A nanobody against an ArsR family regulator

The surface covered by this nanobody had two parts: a helical face with exposed hydrophobic and polar side chains, and beside it a pair of strands whose connecting loop and flanks carried basic residues. It belonged to a DNA-binding transcriptional regulator of the ArsR family, from Pseudomonadota.

Target sequence: MIMEPAALDRIFHALSDRSRRGMVDRLGRGPASVMELAKPLSMTLPTVMKHLSVLESSGLVLSEKAGRVRTYHLQQEALGHLDRWISERNRQS

Starting nanobody, a VHH of 121 residues: EVQLVESGGGLVQPGGSLTLSCAASGSTSNIREMAWYRQAPGKKRELVAGIGLGGKTKYMDSVKGRFTISRDNAKNSVYLQMNSLRAEDTAVYYCTASTLGEDTGEEDDYWGQGTLVTVSS

The two are predicted to dock like this:
């Protein structure tokens, strides 16, 4: 995904919250359901679901349904775009 | 507690186009995925196209390049643009929505009543 300004804004907004960064950290270690995210983070299901909506709408996370379980996956491509943006700024004199 | 209302079906000639629409109402805040399925007489129901909350799409192979799914989250609506229609596209098309339960974290599926698309001379 090429970073349009609005797309980059959505990613930075999604990562501006401590709880959402914690979810990204957990998803970096592998896929997870809502319940699997909620228990270790000591968060209610509605709160986790709200944060997952923000993460998914930003493109940082995708989800797939199998039966009654929805599993969330971190999207490394979105992180790659962010990494390139940061790295370019670090190289500029 | 999600109701889905499809529209846009009808009779069309081969090579023609139709746009299907589906509006969701009720408890829509936890909808994650919306999709179109179809079922032709004597055949199993099959996924045609799906679209996630972030806009990621999926299509069955036989409709790729001809059908486009899109979504308006503000209106809780999903659309299927069908171009270059063929006789084998004749089917009842069903709108679906998958939601997460706030109490359980489990997914529930909701279905519309379907809209008939007939591709015939």
């Amino acid at each position: 995904m090429i970073m349009e300004p609005a797309a980059l804004d959505r990613i930075f907004h999604a990562l501006s919250d401590r709880s959402r960064r914690g979810m990204v950290d957990r998803l970096g270690r592998g896929p997870a359901s809502v319940m699997e995210l909620a228990k270790p983070l000591s968060m209610t299901l509605p709160t986790v679901m709200k944060h997952l909506s923000v993460l998914e709408s930003s493109g940082l996370v995708l989800s797939e349904k199998a039966g009654r379980v929805r599993t969330y996956h971190l999207q490394q491509e979105a992180l790659g775009h962010l990494d390139r943006w940061i790295s370019e700024r670090n190289r500029q004199s | 507690e999600v109701q889905l209302v499809e529209s846009g079906g009808g009779l069309v000639q081969p090579g023609g186009s139709l746009t299907l629409s589906c509006a969701a109402s009720g408890s829509t805040s936890n909808i994650r995925e919306m999709a179109w399925y179809r079922q032709a007489p004597g055949k199993k129901r099959e996924l045609v196209a799906g679209i996630g909350l972030g806009g990621k799409t999926k299509y069955m192979d036989s409709v790729k390049g001809r059908f486009t799914i899109s979504r308006d989250n503000a209106k809780n609506s999903v659309y299927l643009q069908m171009n270059s229609l063929r006789a084998e596209d004749t089917a009842v098309y069903y709108c679906t929505a998958s939601t997460l339960g706030e109490d359980t974290g489990e997914e529930d599926d909701y279905w519309g009543q379907g809209t008939l698309v007939t591709v015939s001379s």

The structures and the binding changes were all computed, not measured. Residues are numbered sequentially along each chain, without an antibody numbering scheme.

At the start, binder N30, R32, L53, L100 and E102 lay against the target's helices, and binder K56 rested on target L62 in a strand. Acidic binder residues met the basic stretch: E33 and E107 paired with target R70, E106 with target R68, and D109 with target K65. In each round, a script made one replacement in the working design, meaning the best design up to that point.

The first round made L100→D in CDR3, a mutant predicted to bind far less avidly than the starting design. The leucine had packed against target V34 and M49, and with aspartate the nanobody could not be placed reliably. Burying a short, charged side chain against these hydrophobic residues would cost it its water with little in return, which probably explains the loss. Leucine stayed.

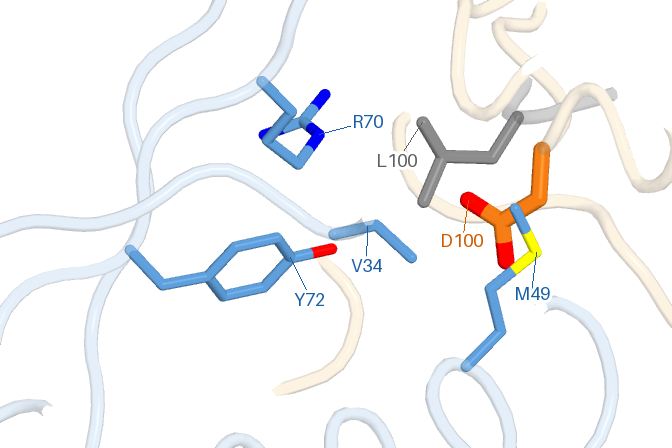
Binder L100→D, with the old side chain in gray, the new one in orange, and target V34, M49, R70 and Y72 in blue. Each close-up shows one of several predicted models, with close polar atoms joined by dashes; some don't hold up in repeat predictions, and the text doesn't count them.

G54→T, in CDR2, appeared to impair modelled binding. The glycine had only grazed target E56 and S57, and the variant had no dependable bound structure. There may have been too little room for a branched side chain, or the loop may have needed a backbone conformation that glycine adopts more easily. The replacement was dropped.

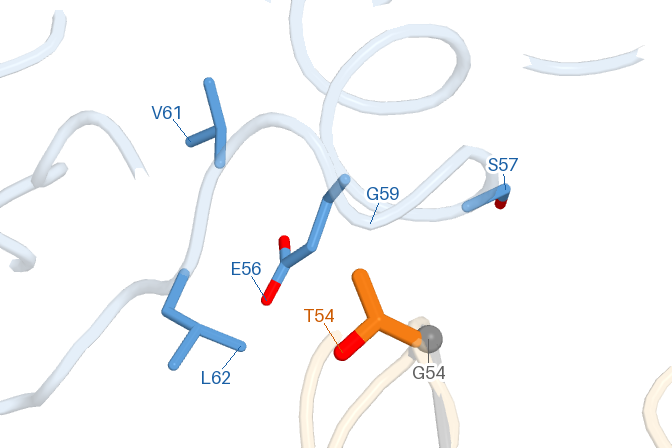
G54→T laid onto the earlier design's pose, near target E56, S57 and L62.

For E33→D, in CDR1, the computation gave tighter binding. Both acids formed a salt bridge with target R70, so the pairing survived on a side chain shorter by one methylene. Next door, binder R32 exchanged its hydrogen bond to target S53 for one to target Y72. The gain may have come from that rearrangement, or from holding the charge on a less flexible arm. D33 entered the working design.

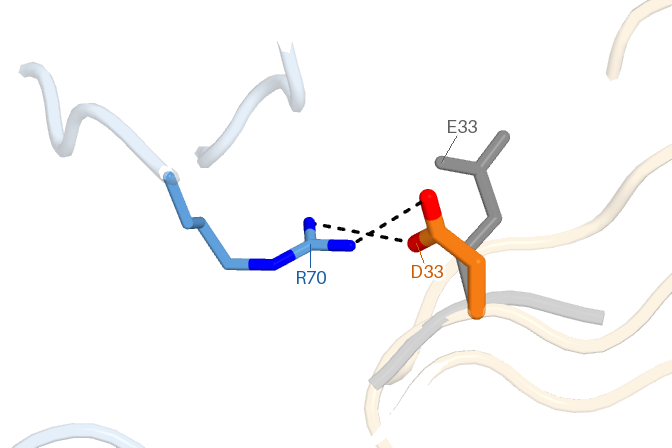
E33→D beside target R70.

Next came K56→R, in CDR2, and the predicted call was essentially no change in binding. Arginine kept the lysine's contact with target L62 and added a salt bridge to target E64. Binder R32 regained its hydrogen bond to target S53, while binder S98 switched its hydrogen bond from target K65 to R70. Surface salt bridges often barely repay the cost of displacing water, as may have happened here. Lysine was retained.

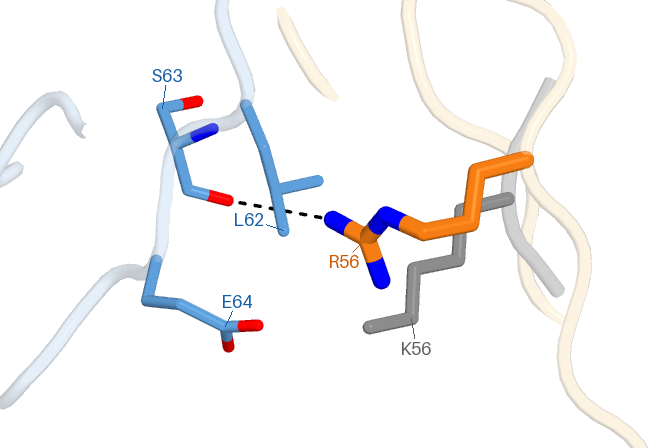
K56→R with target L62, S63 and E64.

Introduced into CDR3, D108→G was neutral for predicted binding. In the working design the aspartate formed a salt bridge with target R68, whereas glycine made no lasting contact. Binder D33 also came close to the like charge of target E56. The lost bridge seemed dispensable, perhaps because binder E106 also paired with R68. With nothing gained, D108 stayed.

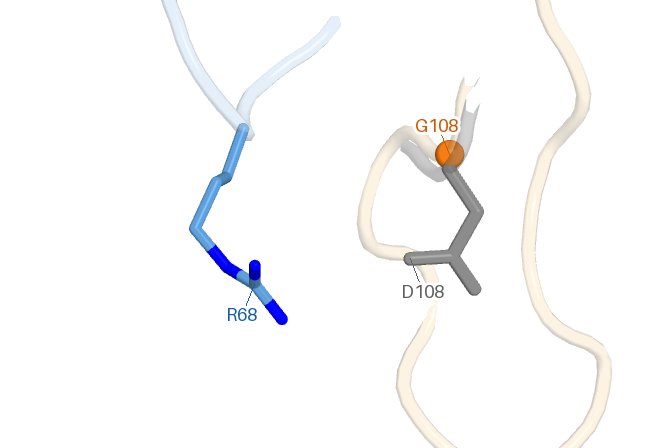
D108→G beside target R68.

The D103→V mutant, also in CDR3, was expected to bind far more weakly than the working design. The aspartate had merely brushed target L45, yet with valine no convincing complex emerged. So slight a contact did not explain the result, though the aspartate may have helped shape the loop. It remained in place.

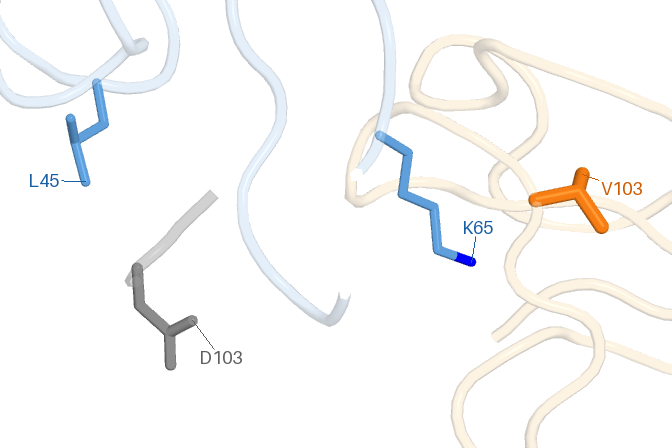
D103→V laid onto the earlier design's pose, with target L45 and K65.

D33→W appeared to impair predicted binding severely. The aspartate had paired with target R70, and the tryptophan variant's position on the target was uncertain. Both acids tried here had supported that bridge, so losing the charge, adding a bulky ring, or both could have been responsible. D33 was kept.

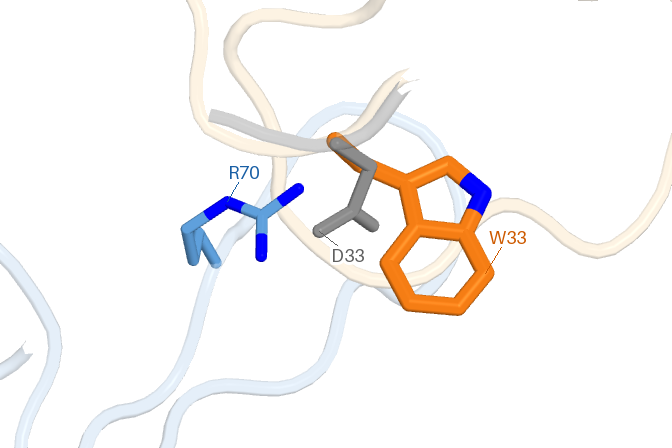
D33→W laid onto the earlier design's pose, beside target R70.

Computed binding for E107→L, in CDR3, was much weaker. The glutamate had lain against target K65, R68 and R70, with a salt bridge to R70 and a main-chain hydrogen bond to the backbone of R68. The leucine variant gave no trustworthy arrangement. Leucine has the same backbone groups but no charge, which suggested that this basic site needed the carboxylate. The working design was unchanged.

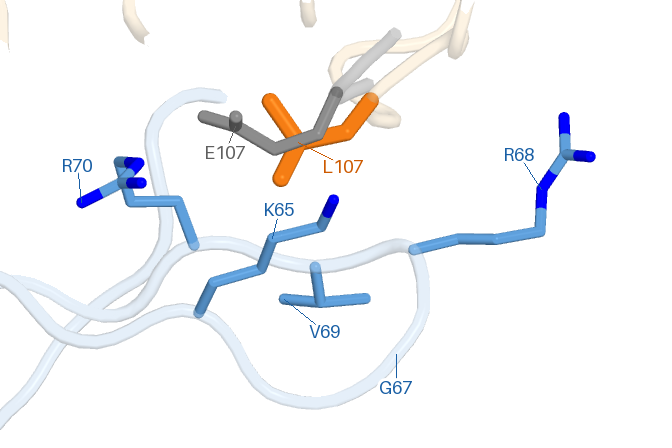
E107→L among target K65, R68 and R70.

The following round looked at G101→N, in CDR3, and the prediction was enhanced binding. Glycine and asparagine each made only glancing contact with target M49, so the contacts offered no explanation. One possibility is that replacing a flexible glycine steadied the loop next to binder L100. N101 joined D33 in the working design.

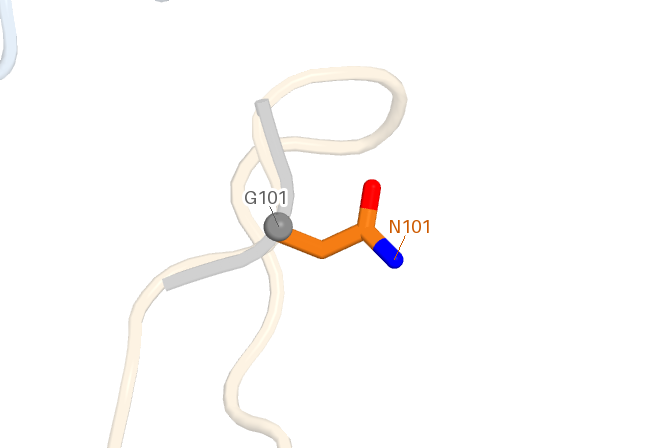
G101→N, with no target residue near enough to be drawn.

In CDR2, L53→R was a large setback for predicted binding. Leucine had sat against target S53 and E56, but arginine only skimmed S53 and formed no salt bridge with E56. The disturbance spread: binder R32 lost its hydrogen bond to the backbone of target M49 and approached the like charge of target R70. Binder L100 came off target V34, and binder E107 lost its packing against target R68. A new contact between binder S98 and target K65 evidently did not compensate. The leucine probably helped seat the whole interface, and it stayed.

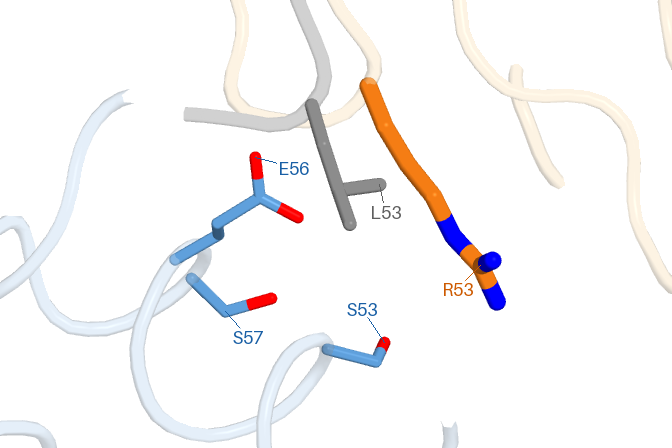
L53→R against target S53, E56 and S57.

The E106→L mutant, in CDR3, was predicted to bind about as well as the working design. Glutamate had both packed against target R68 and formed a salt bridge with it, and leucine kept only the packing. The charge here therefore seemed optional, perhaps because other acids lay nearby in the loop. The replacement was not carried forward.

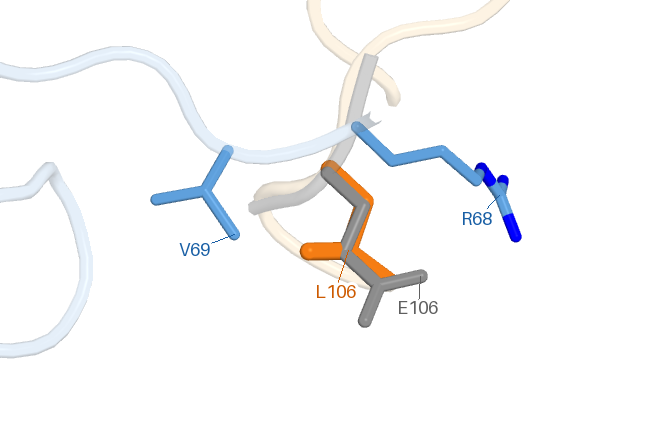
E106→L beside target R68 and V69.

E106→Y appeared to impair modelled binding greatly. Tyrosine packed against target R68 and also reached V69, while binder S98 gained a hydrogen bond to target R70. The salt bridge was gone, but leucine had lost it without penalty, so the contacts alone did not account for the drop. The large, rigid ring may have fitted poorly against the target's loop despite touching more of it. Glutamate stayed.

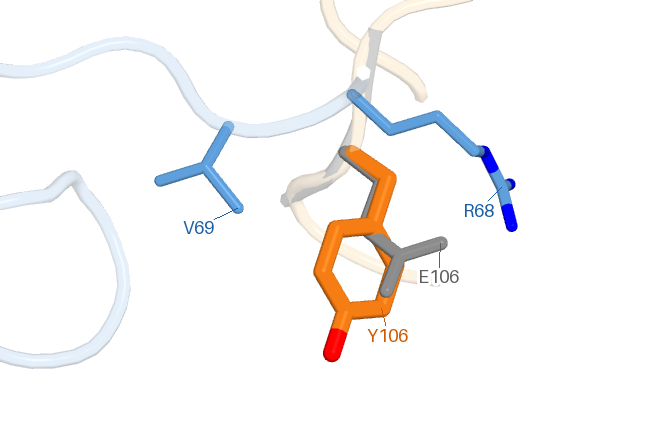
E106→Y beside target R68 and V69.

For E107→D, the computed result was tighter binding. Aspartate preserved the salt bridge to target R70, the packing against K65 and R70, and the main-chain hydrogen bond with R68. It gave up packing against target R68 but gained both a salt bridge and a backbone hydrogen bond with target K65. The shorter acid seemed better placed to engage both basic side chains, consistent with the need for charge that leucine had suggested. D107 was carried forward with D33 and N101.

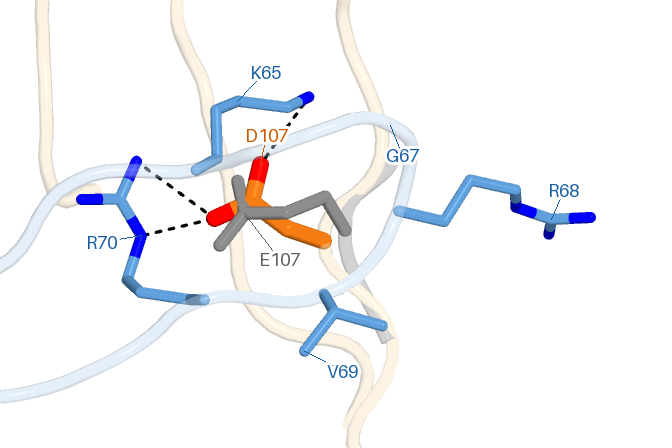
E107→D among target K65, R68 and R70.

Then came L100→R, for which the predicted call was sharply reduced binding. By now the leucine lay against target R70 as well as V34 and M49, and the arginine variant could not be positioned with any certainty. Arginine would bring a charge onto the hydrophobic patch and close to another arginine. Since aspartate had also fared badly, the site seemed to need a nonpolar side chain. Leucine was kept.

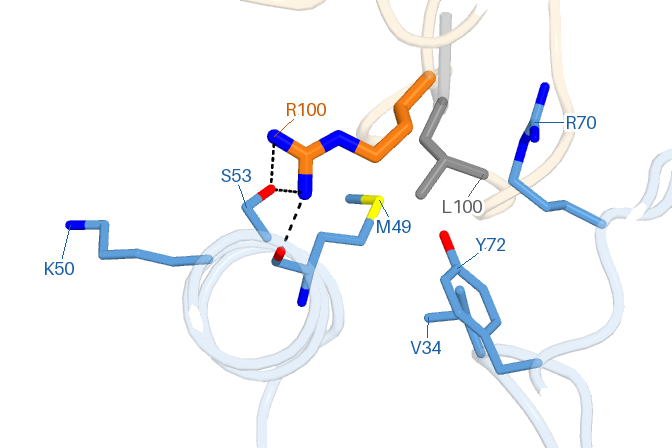
L100→R with target V34, M49, R70 and their neighbours.

Introduced again, now alongside N101 and D107, K56→R was a neutral change in the prediction. Arginine once more formed a salt bridge with target E64, but this time lost the lysine's packing against target L62. The bridge brought no clear advantage in either background, and lysine remained.

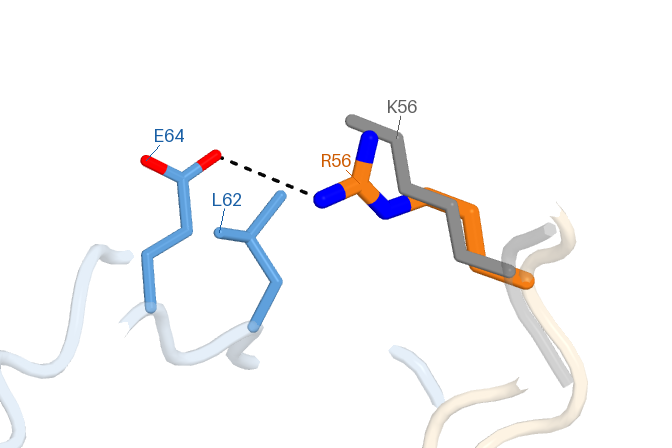
K56→R with target L62 and E64.

The T99→A mutant, in CDR3, was expected to bind much as the working design did. Neither side chain made a persistent contact with the target, and threonine's hydroxyl and branching were apparently not needed to support the neighbouring binder L100. The replacement was not adopted.

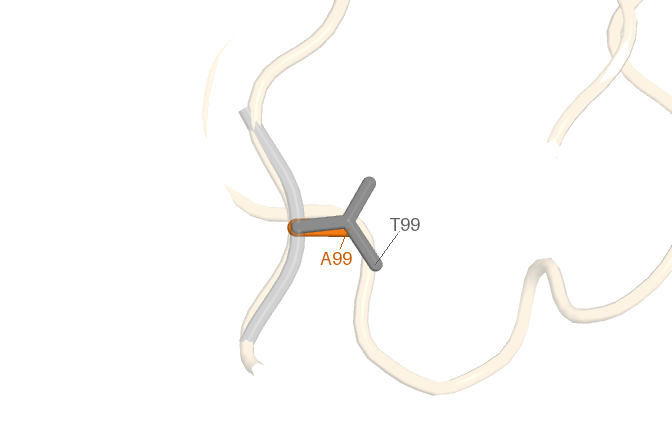
T99→A, with no target residue near enough to be drawn.

G52→S, in CDR2, appeared to have no real effect on computed binding. Glycine had made no stable contact, and serine only just reached target E56. There seemed to be room for a small side chain but little for it to do, so glycine stayed.

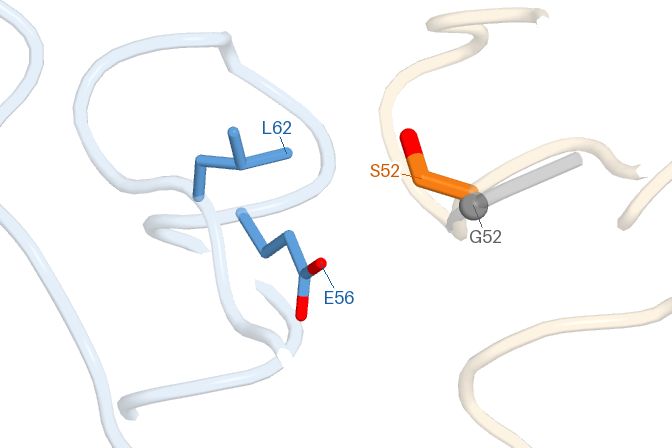
G52→S near target E56 and L62.

The best design overall carried E33→D, G101→N and E107→D. It was predicted to bind far better than the starting nanobody, and its interface was modelled with confidence.

Final sequence: EVQLVESGGGLVQPGGSLTLSCAASGSTSNIRDMAWYRQAPGKKRELVAGIGLGGKTKYMDSVKGRFTISRDNAKNSVYLQMNSLRAEDTAVYYCTASTLNEDTGEDDDYWGQGTLVTVSS

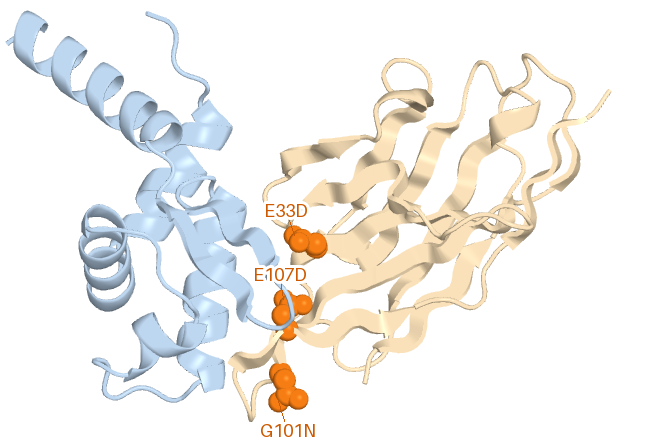
The whole final complex, with the target in pale blue, the binder in pale orange, and the side chains changed by E33→D, G101→N and E107→D as orange spheres.

Taken together, the predictions favored a binder that met the target's basic stretch with short acids and its helices with leucines. Aspartate did better than glutamate at binder position 33, paired with target R70, and at 107, paired with target K65 and R70. Binder L100 covered target V34 and M49, binder L53 lay on target S53 and E56, and binder R32, which was never varied, hydrogen-bonded to target Y72 and the backbone of M49. The predictions also preferred glycine at binder position 54, asparagine at 101 and aspartate at 103, possibly for loop shape, since all three hardly touched the target.

They argued against either charge at binder position 100, arginine at 53, threonine at 54, tyrosine at 106, and hydrophobic replacements for the acids at 33, 103 and 107. Adding a salt bridge at 56 or removing one at 106 or 108 could leave predicted binding unchanged. What the predictions favored was precise placement of acids at target K65 and R70, with nonpolar cover kept over the neighbouring hydrophobic patch.